Fitting an antibody to a winged helix-turn-helix regulator

A glutamate sits on a helix in the middle of this site, with antibody loops from both chains gathered around it. It belongs to our target, a bacterial winged helix-turn-helix transcriptional regulator, and the binder is an antibody Fv. Every structure and binding outcome here comes from computation, with no experimental measurement behind it.

Target: MDKNEVANIFKALGDKSRLEIISLLKEQEKCACKLLEQLNISQSTLSHHMKILADAKLIHVKKEGRWMHYSLNHELFDRLSDIAKSI

Starting binder: VH: QVQLVESGPEMRKPGESLKISCKTSGYDFTSYSIAWVRQLPGKGLQWMGIILPLLSSTRYHPSVQGHVTMSTDSSLTTAYLQWSSLKASDTGIYYCARVDSTSSAYYALDSWGQGTLVTVSS VL: DIQLTQSPDSLAVSLGERATINCKSSQSLRYKNSNRYKLAWYQHKSGQPPKLLFFWASDRASGVSDRFSGSGSGTDFTLTIDNLQAEDVALYYCQHVYSNPRNFGQGTKLEIK

Computed backbone of the complex, before any changes:
């Protein structure tokens, strides 16, 4: 495994706000508008977190209309135990 | 637009090696698993396994475990399926497909290559 | 491993009529405590790669005609094609994505009567 990719994943998961975002995305994709409402945070704060999650490949990002939409990368989450075992 | 383009038809004899390719474009290659699916003569589709390029993590169907090797080259956005020793029973069509890992389609195979015909005969 | 059994193995249906294809799983495909099921349907026409028709058993993929519908729950799933057209001649497969291996059913061949 590429240790740079593994390190990016753990750094992205090592934040309470990003873990809350992940919890909100478990069941369905959400637009930025819905996440802002549920988290009661600024757009710049959300953008910061979503960039970190996206760079680690933990989420998929798409633009629909004027809003960004986010969903979990379930393949990566299903393999987190394998990552932990291989360290 | 997501596109998967496979390498051309192959003819081999039993015992020979082979590596076929699946060149992808139009999406973030490392984030999505690639599935390999084959169709043997007179048979239906058979899921062979998946590889997640980000981690080089593979899962094989038991019937092909130890017989084939899946790999990727992220710099070329290409997935590979490889045999070290082909059997006549490997004759068939081999598809690569992207696994949609989003909550929307949850592991459905949403984009497919055109298929690679592999013929193994003496 | 989860087995998927399709029925019938083949069928012939007159143009404009309804085709019904069944897929039965050896165990439930229910996602957690939801009403969603980890099953997909594919169409495979001669000379073409397979095409995704449905995911979550009943959610239509982009570009799939509304003549097609997917339904079912638990272990029993159905693909229905209304007002059958000549272009619908193909092999049809269900696939589970509940666990690995993510097996396909054996396939159902649909022909025009």
């Amino acid at each position: 495994m590429d240790k740079n990719e593994v390190a990016n994943i753990f750094k992205a998961l090592g934040d309470k706000s990003r873990l809350e975002i992940i919890s909100l995305l478990k069941e369905q994709e959400k637009c930025a508008c819905k996440l802002l409402e549920q988290l009661n945070i600024s757009q710049s704060t959300l953008s910061h977190h979503m960039k970190i999650l996206a760079d680690a490949k933990l989420i998929h990002v798409k633009k629909e209309g004027r809003w960004m939409h986010y969903s979990l990368n379930h393949e990566l989450f299903d393999r987190l135990s394998d990552i932990a075992k291989s360290i | 637009q997501v596109q998967l383009v496979e390498s051309g038809p192959e003819m081999r004899k039993p015992g020979e090696s082979l590596k076929i390719s699946c060149k992808t474009s139009g999406y973030d290659f490392t984030s999505y698993s690639i599935a390999w699916v084959r169709q043997l003569p007179g048979k239906g589709l058979q899921w062979m396994g998946i590889i997640l390029p980000l981690l080089s993590s593979t899962r094989y169907h038991p019937s092909v475990q130890g017989h084939v090797t899946m790999s990727t080259d992220s710099s070329l956005t290409t997935a590979y399926l490889q045999w070290s020793s082909l059997k006549a029973s490997d004759t068939g069509i081999y598809y690569c497909a992207r696994v949609d890992s989003t909550s929307s389609a949850y592991y459905a195979l949403d984009s497919w290559g055109q298929g690679t015909l592999v013929t193994v005969s003496s | 491993d989860i087995q998927l059994t399709q029925s019938p193995d083949s069928l012939a249906v007159s143009l404009g009529e309804r085709a019904t294809i069944n897929c039965k799983s050896s165990q439930s495909l229910r996602y957690k405590n939801s009403n969603r099921y980890k099953l997909a349907w594919y169409q495979h026409k001669s000379g073409q790669p397979p095409k995704l028709l449905f995911f979550w058993a009943s959610d239509r993929a982009s570009g799939v005609s509304d003549r097609f519908s997917g339904s079912g729950s638990g272990t029993d799933f159905t693909l229905t094609i209304d007002n059958l057209q000549a272009e619908d001649v193909a092999l049809y497969y269900c696939q589970h994505v509940y666990s690995n291996p993510r097996n396909f059913g054996q396939g159902t061949k649909l022909e025009i009567k």

Numbering runs sequentially along each chain. Binder residues carry VH or VL, and all others are the target's. The glutamate is E75, which starts out salt-bridged to VL R102. Nearby are polar H60, N73 and H74, charged D78 and R79, and a hydrophobic patch of M1, L76 and I83. A script picks the swaps, and each trial builds on the running best.

Trial 1 swaps VH L to V at position 55 and VL N to Y at position 100. Relative to the running best, the predicted interaction is stronger. The valine keeps I83 but lets go of M1 and L76. The tyrosine hydrogen-bonds to E75 and R79, where the shorter asparagine had no steady contact, and a like-charge approach between VH R59 and R79 disappears. The tyrosine's reach may explain the gain, though neither swap is tested alone. Both carry forward.

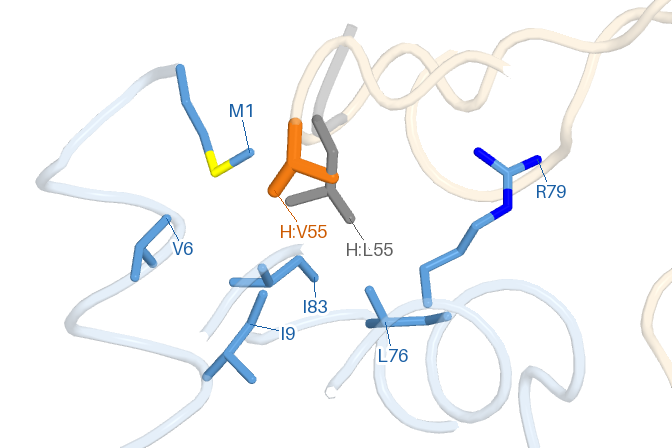
VH L to V at position 55 near M1, L76 and I83, with the old side chain gray, the new one orange and target residues blue. The close-ups each come from a single predicted structure, whose polar contacts are dashed; the discussion ignores those that don't recur across predictions.

Trial 2 swaps VH V to I at position 55 and VH S to T at positions 101 and 103. This combination barely moves predicted binding. The isoleucine still rests on I83, and the threonines preserve the hydrogen bonds to H60, S71, N73 and H74, as their hydroxyls would suggest. VH Y107 gains a bond to the E75 backbone, while VH Y32 and VH S33 lose hydrogen bonds. The running best stays.

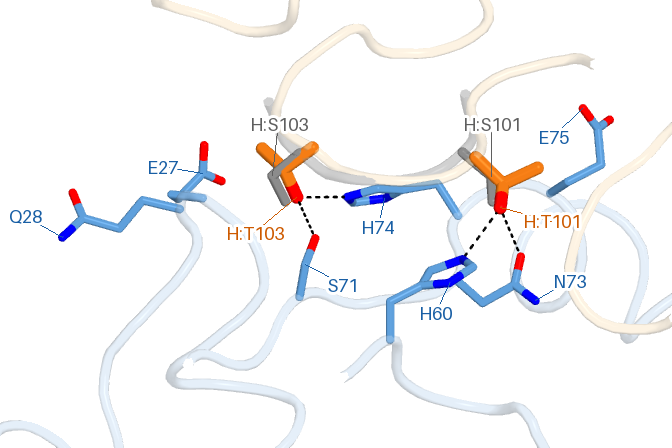
VH S to T at positions 101 and 103, near H60, S71, N73 and H74.

Trial 3 swaps VH L to G at position 52, VH S to G at position 57 and VL Y to Q at position 31. This binder is predicted to underperform the running best by far, with no reliable docking arrangement. The leucine lay against L76 and R79, and the serine hydrogen-bonded to R79. Glycines probably strip away that support and loosen CDR-H2, while the tyrosine only grazed K26 and E27.

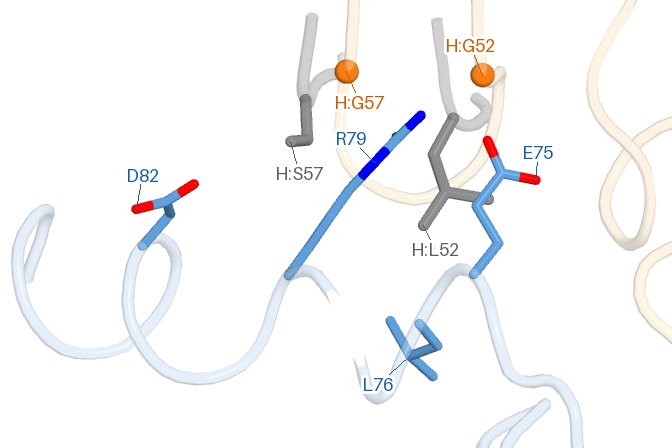
VH L to G at position 52 and S to G at position 57, near L76 and R79.

Trial 4 swaps VH S to D at position 31, VH S to R at position 57 and VL R to S at position 102. Our model suggests that these greatly hinder recognition, leaving the binder's placement uncertain. VH S31 held N73 through its backbone, which aspartate could also do. Likelier culprits are the new positive charge beside R79 and the removal of the salt bridge to E75.

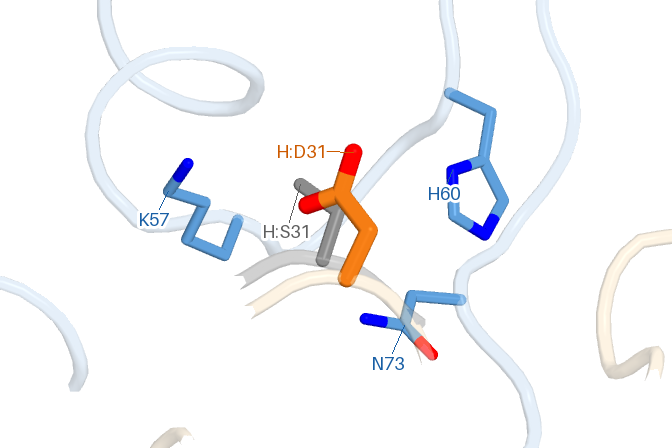
VH S to D at position 31, near K57, H60 and N73.

Trial 5 swaps VH S to G at position 33 and VH L to E at position 52. The predicted interaction is much weaker, and no trustworthy complex emerges. Glycine lacks the hydroxyl that bonded to E75 and R79. Glutamate puts a charge against greasy L76 and close to acidic E75, which plausibly adds to the cost.

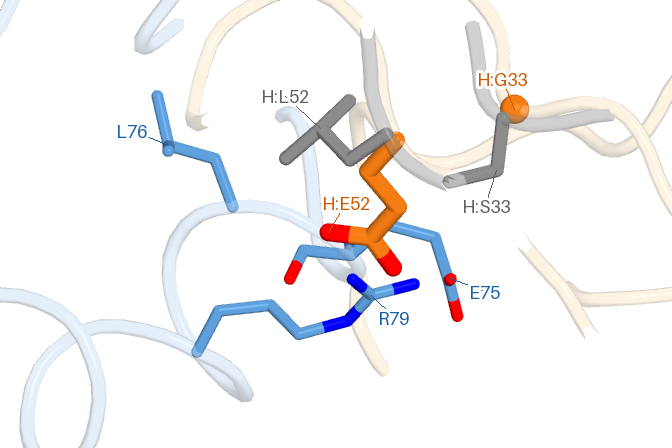
VH L to E at position 52 and S to G at position 33, laid onto the earlier design's pose near E75, L76 and R79.

Trial 6 swaps VH S to A at position 31 and VH Y to R at position 106. The pair improves predicted binding. Alanine keeps the backbone bond to N73, which needs no hydroxyl. Arginine lies against H74 as the tyrosine did, and adds a hydrogen bond to it. Elsewhere, VL Y31 bonds to E27 and VL R102 forms a salt bridge with D78, so the benefit may be spread out. Both swaps join the running best.

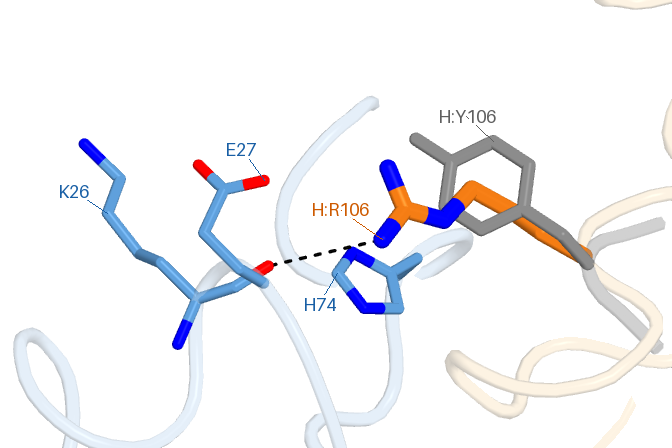
VH Y to R at position 106, near K26, E27 and H74.

Trial 7 swaps VH D to N at position 28, VH S to A at position 103 and VL Y to D at position 100. In the prediction, this binder falls far behind the running best and finds no dependable pose. The swaps remove the charge that paired with K57 and the hydroxyl that bonded to S71 and H74. They also put an acid where tyrosine reached E75, D78 and R79. Any of these could hurt.

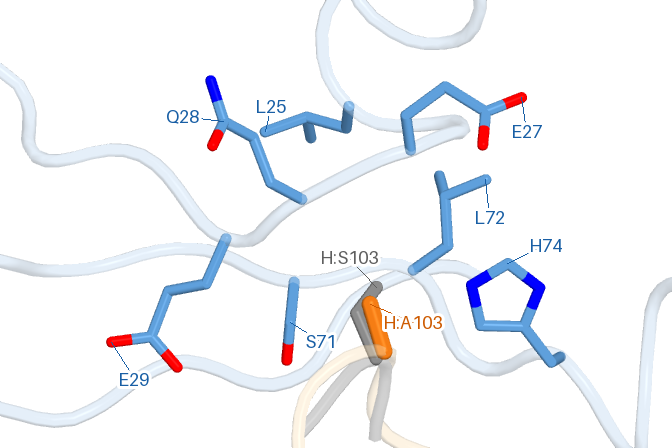
VH S to A at position 103, near Q28, S71 and H74.

Trial 8 swaps VH L to W at position 54 and VL Y to H at position 31. Our model suggests that this hinders recognition. Tryptophan keeps the leucine's contacts with E5, K57 and L76 and adds A56. Histidine, however, loses the hydrogen bond to E27, and the bridge from VL R102 to D78 goes too. The extra packing apparently fails to offset those losses, or the large ring fits poorly.

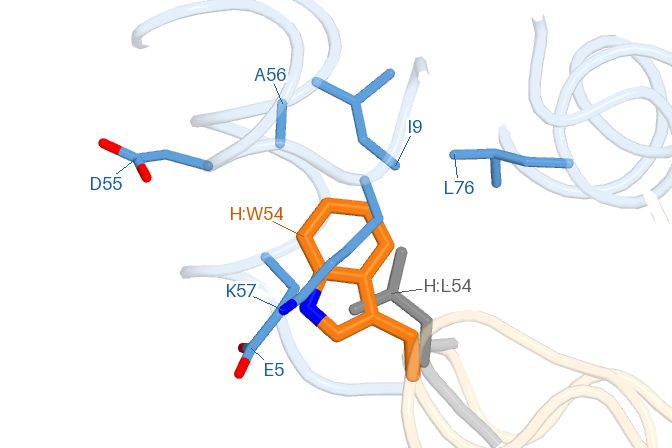
VH L to W at position 54, near E5, A56, K57 and L76.

Trial 9 swaps S to T at VH positions 33 and 101 and at VL position 99. The computed interaction is stronger than the running best's. VH T33 still bonds to E75, VH T101 still holds H60, N73 and H74, and VL T99 makes no steady contact. Nearby, VH I50 meets E75 and the VH T58 backbone bonds to R79, while VL Y100 loses its R79 bond. The added methyl groups may subtly reseat the loops, though VH T101 brought no evident gain in trial 2. All three carry forward.

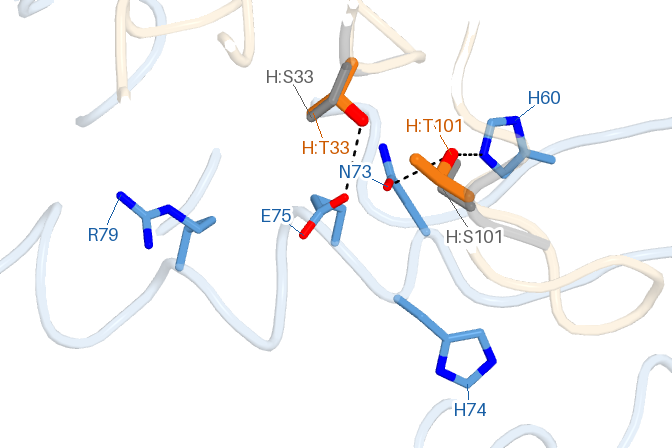
VH S to T at positions 33 and 101, near H60, N73, H74 and E75.

Trial 10 swaps VH Y to H at position 107 and VL Y to R at position 100. Together they severely impair predicted binding, and the model cannot place the binder with confidence. VH Y107 lay across H74 and E75, bonding to their backbones and to D78, while VL Y100 bonded to E75. Histidine may be too short to do the same, and arginine could be repelled by R79.

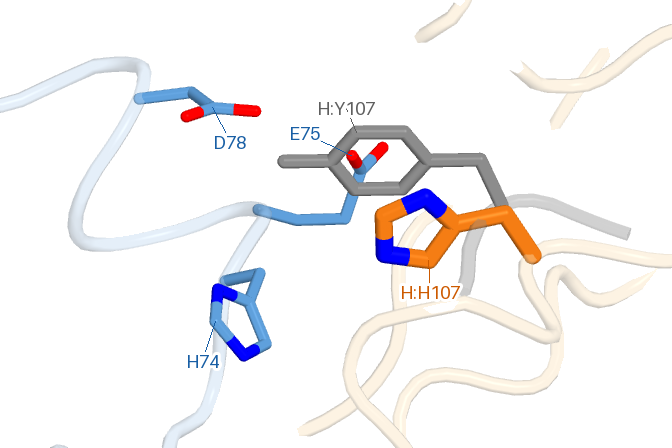
VH Y to H at position 107, near H74, E75 and D78.

Trial 11 swaps VH Y to M at position 32, VH V to I at position 55 and VH Y to D at position 107. This binder is expected to do far worse than the running best, and its pose is unresolved. The isoleucine was tolerated in trial 2, so suspicion falls on the lost rings, one against H60 and the other against H74 and E75. Aspartate also brings negative charge toward E75 and D78.

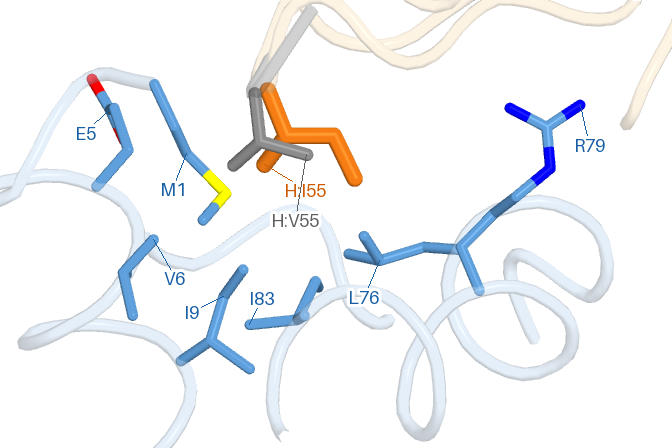
VH V to I at position 55, near M1, L76 and I83.

Trial 12 swaps VL Y to W at position 31 and VL Y to R at position 100. Our model suggests much poorer recognition, with no convincing complex. VL Y31 only brushed K26 and E27, whereas VL Y100 bonded to E75. The arginine also appeared in trial 10, hinting that opposite charge is no substitute for this tyrosine, though tryptophan's bulk may contribute.

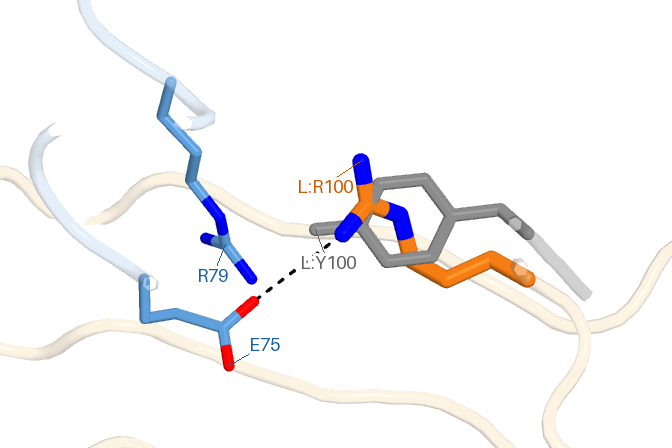
VL Y to R at position 100, near E75 and R79.

Trial 13 swaps VH T to D at position 102 and VH Y to F at position 107. The predicted interaction is far weaker. Aspartate trades packing on H60 for a salt bridge with K62, and neighboring VH T101 loses its bond to N73. Phenylalanine still covers H74 and E75, but the hydrogen bonds to their backbones and to D78 vanish. That points to the tyrosine's hydroxyl, without clearing the aspartate.

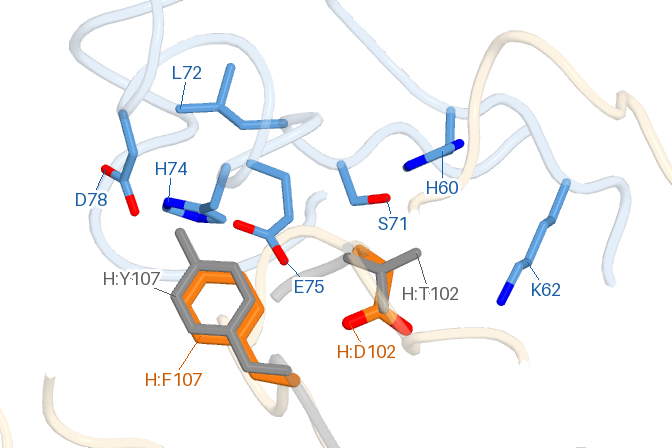
VH Y to F at position 107 and T to D at position 102, near H60, K62, H74, E75 and D78.

Trial 14 swaps VH T to Y at position 30 and VH A to K at position 31. The pair impairs predicted binding. Tyrosine leans on K57, which threonine scarcely reached. Lysine keeps the backbone bond to N73, touches K57 and H60, and bonds to the I59 backbone. These added contacts don't explain the decline, though a lysine beside K57 may pay for the like charge.

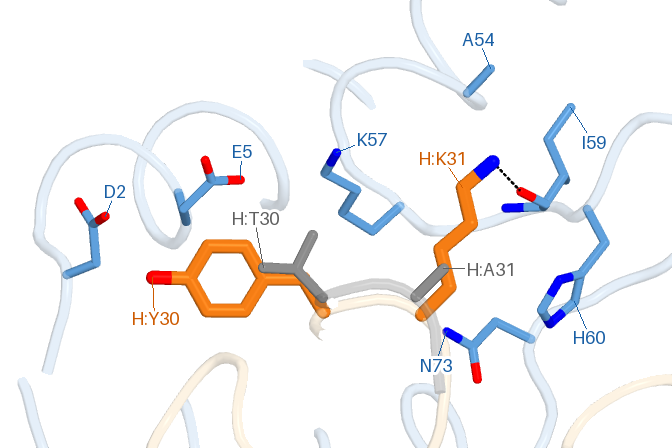
VH T to Y at position 30 and A to K at position 31, near K57, I59, H60 and N73.

Trial 15 swaps VH L to V at position 54, VL K to Y at position 38 and VL Y to K at position 98. This binder is predicted to outbind the running best. Valine keeps E5 and K57 but gives up I9 and L76, and VH T30 gains a hydrogen bond to K57. Neither VL position has a steady target contact before or after. A smaller side chain may let the loops settle, but the contacts leave the cause open. All three swaps are kept.

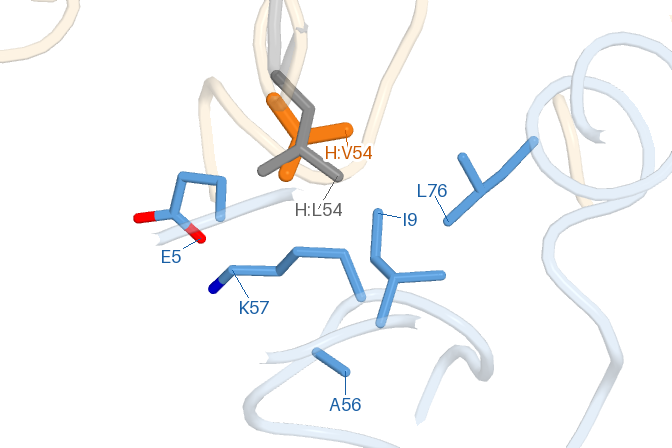
VH L to V at position 54, near E5, I9, K57 and L76.

Trial 16 swaps VL R to Q at position 30 and VL S to T at position 58. Our model suggests that recognition is about the same. Neither position engages the target with its old or new side chain, and the running best stays.

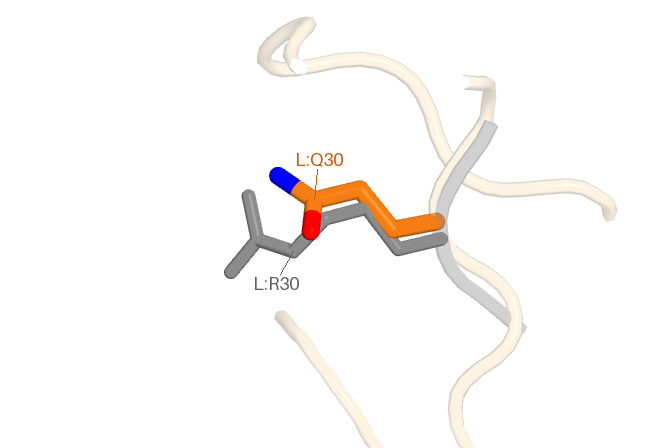
VL R to Q at position 30, with no target residue close enough to draw.

Trial 17 swaps VL R to Q at position 30, VL S to T at position 58 and VL V to G at position 97. The predicted interaction is weaker. None makes a steady target contact, but the comparison with trial 16 implicates the glycine. It may loosen CDR-L3, the loop that presents VL Y100 and VL R102 to E75.

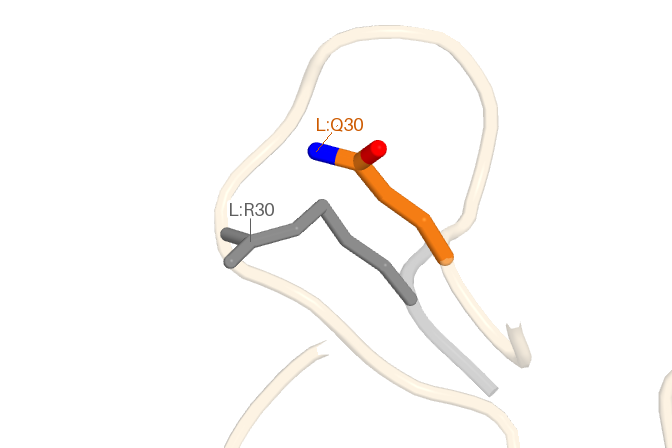
VL R to Q at position 30, too far from the target for any of its residues to appear.

The best design overall comes from trial 15 and includes the swaps from trials 1, 6 and 9. Its modelled interface is confident, and it is predicted to bind far better than the start.

Final binder: VH: QVQLVESGPEMRKPGESLKISCKTSGYDFTAYTIAWVRQLPGKGLQWMGIILPVVSSTRYHPSVQGHVTMSTDSSLTTAYLQWSSLKASDTGIYYCARVDTTSSARYALDSWGQGTLVTVSS VL: DIQLTQSPDSLAVSLGERATINCKSSQSLRYKNSNRYYLAWYQHKSGQPPKLLFFWASDRASGVSDRFSGSGSGTDFTLTIDNLQAEDVALYYCQHVKTYPRNFGQGTKLEIK

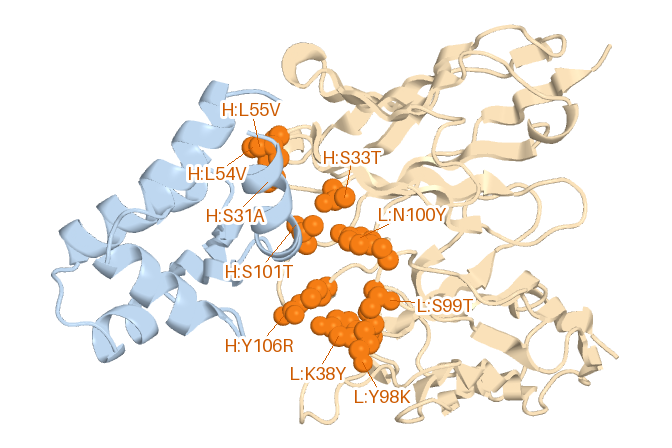
The final complex, with the target pale blue, the binder pale orange and side chains that differ from the start as orange spheres.

So what does this target want? The predictions favor surrounding E75 with hydrogen-bond donors and a positive charge: threonine at VH 33, tyrosine at VL 100 and arginine at VL 102. They favor tyrosine at VH 107, with its ring over H74 and E75 and its hydroxyl within reach of D78. Small hydroxyl side chains at VH 101 and 103 suit H60, S71, N73 and H74, with arginine at VH 106 also holding H74. Along the edges, they favor leucine at VH 52 against L76, compact valines at VH 54 and 55, serine at VH 57 for R79, aspartate at VH 28 for K57, and tyrosine at VL 31 for E27.

Most swaps come in groups, so these preferences are inferences. The predictions argue against replacing the central tyrosines, putting glycine into the binding loops, placing like charges beside K57, E75, D78 or R79, and adding bulk just to touch more of the target.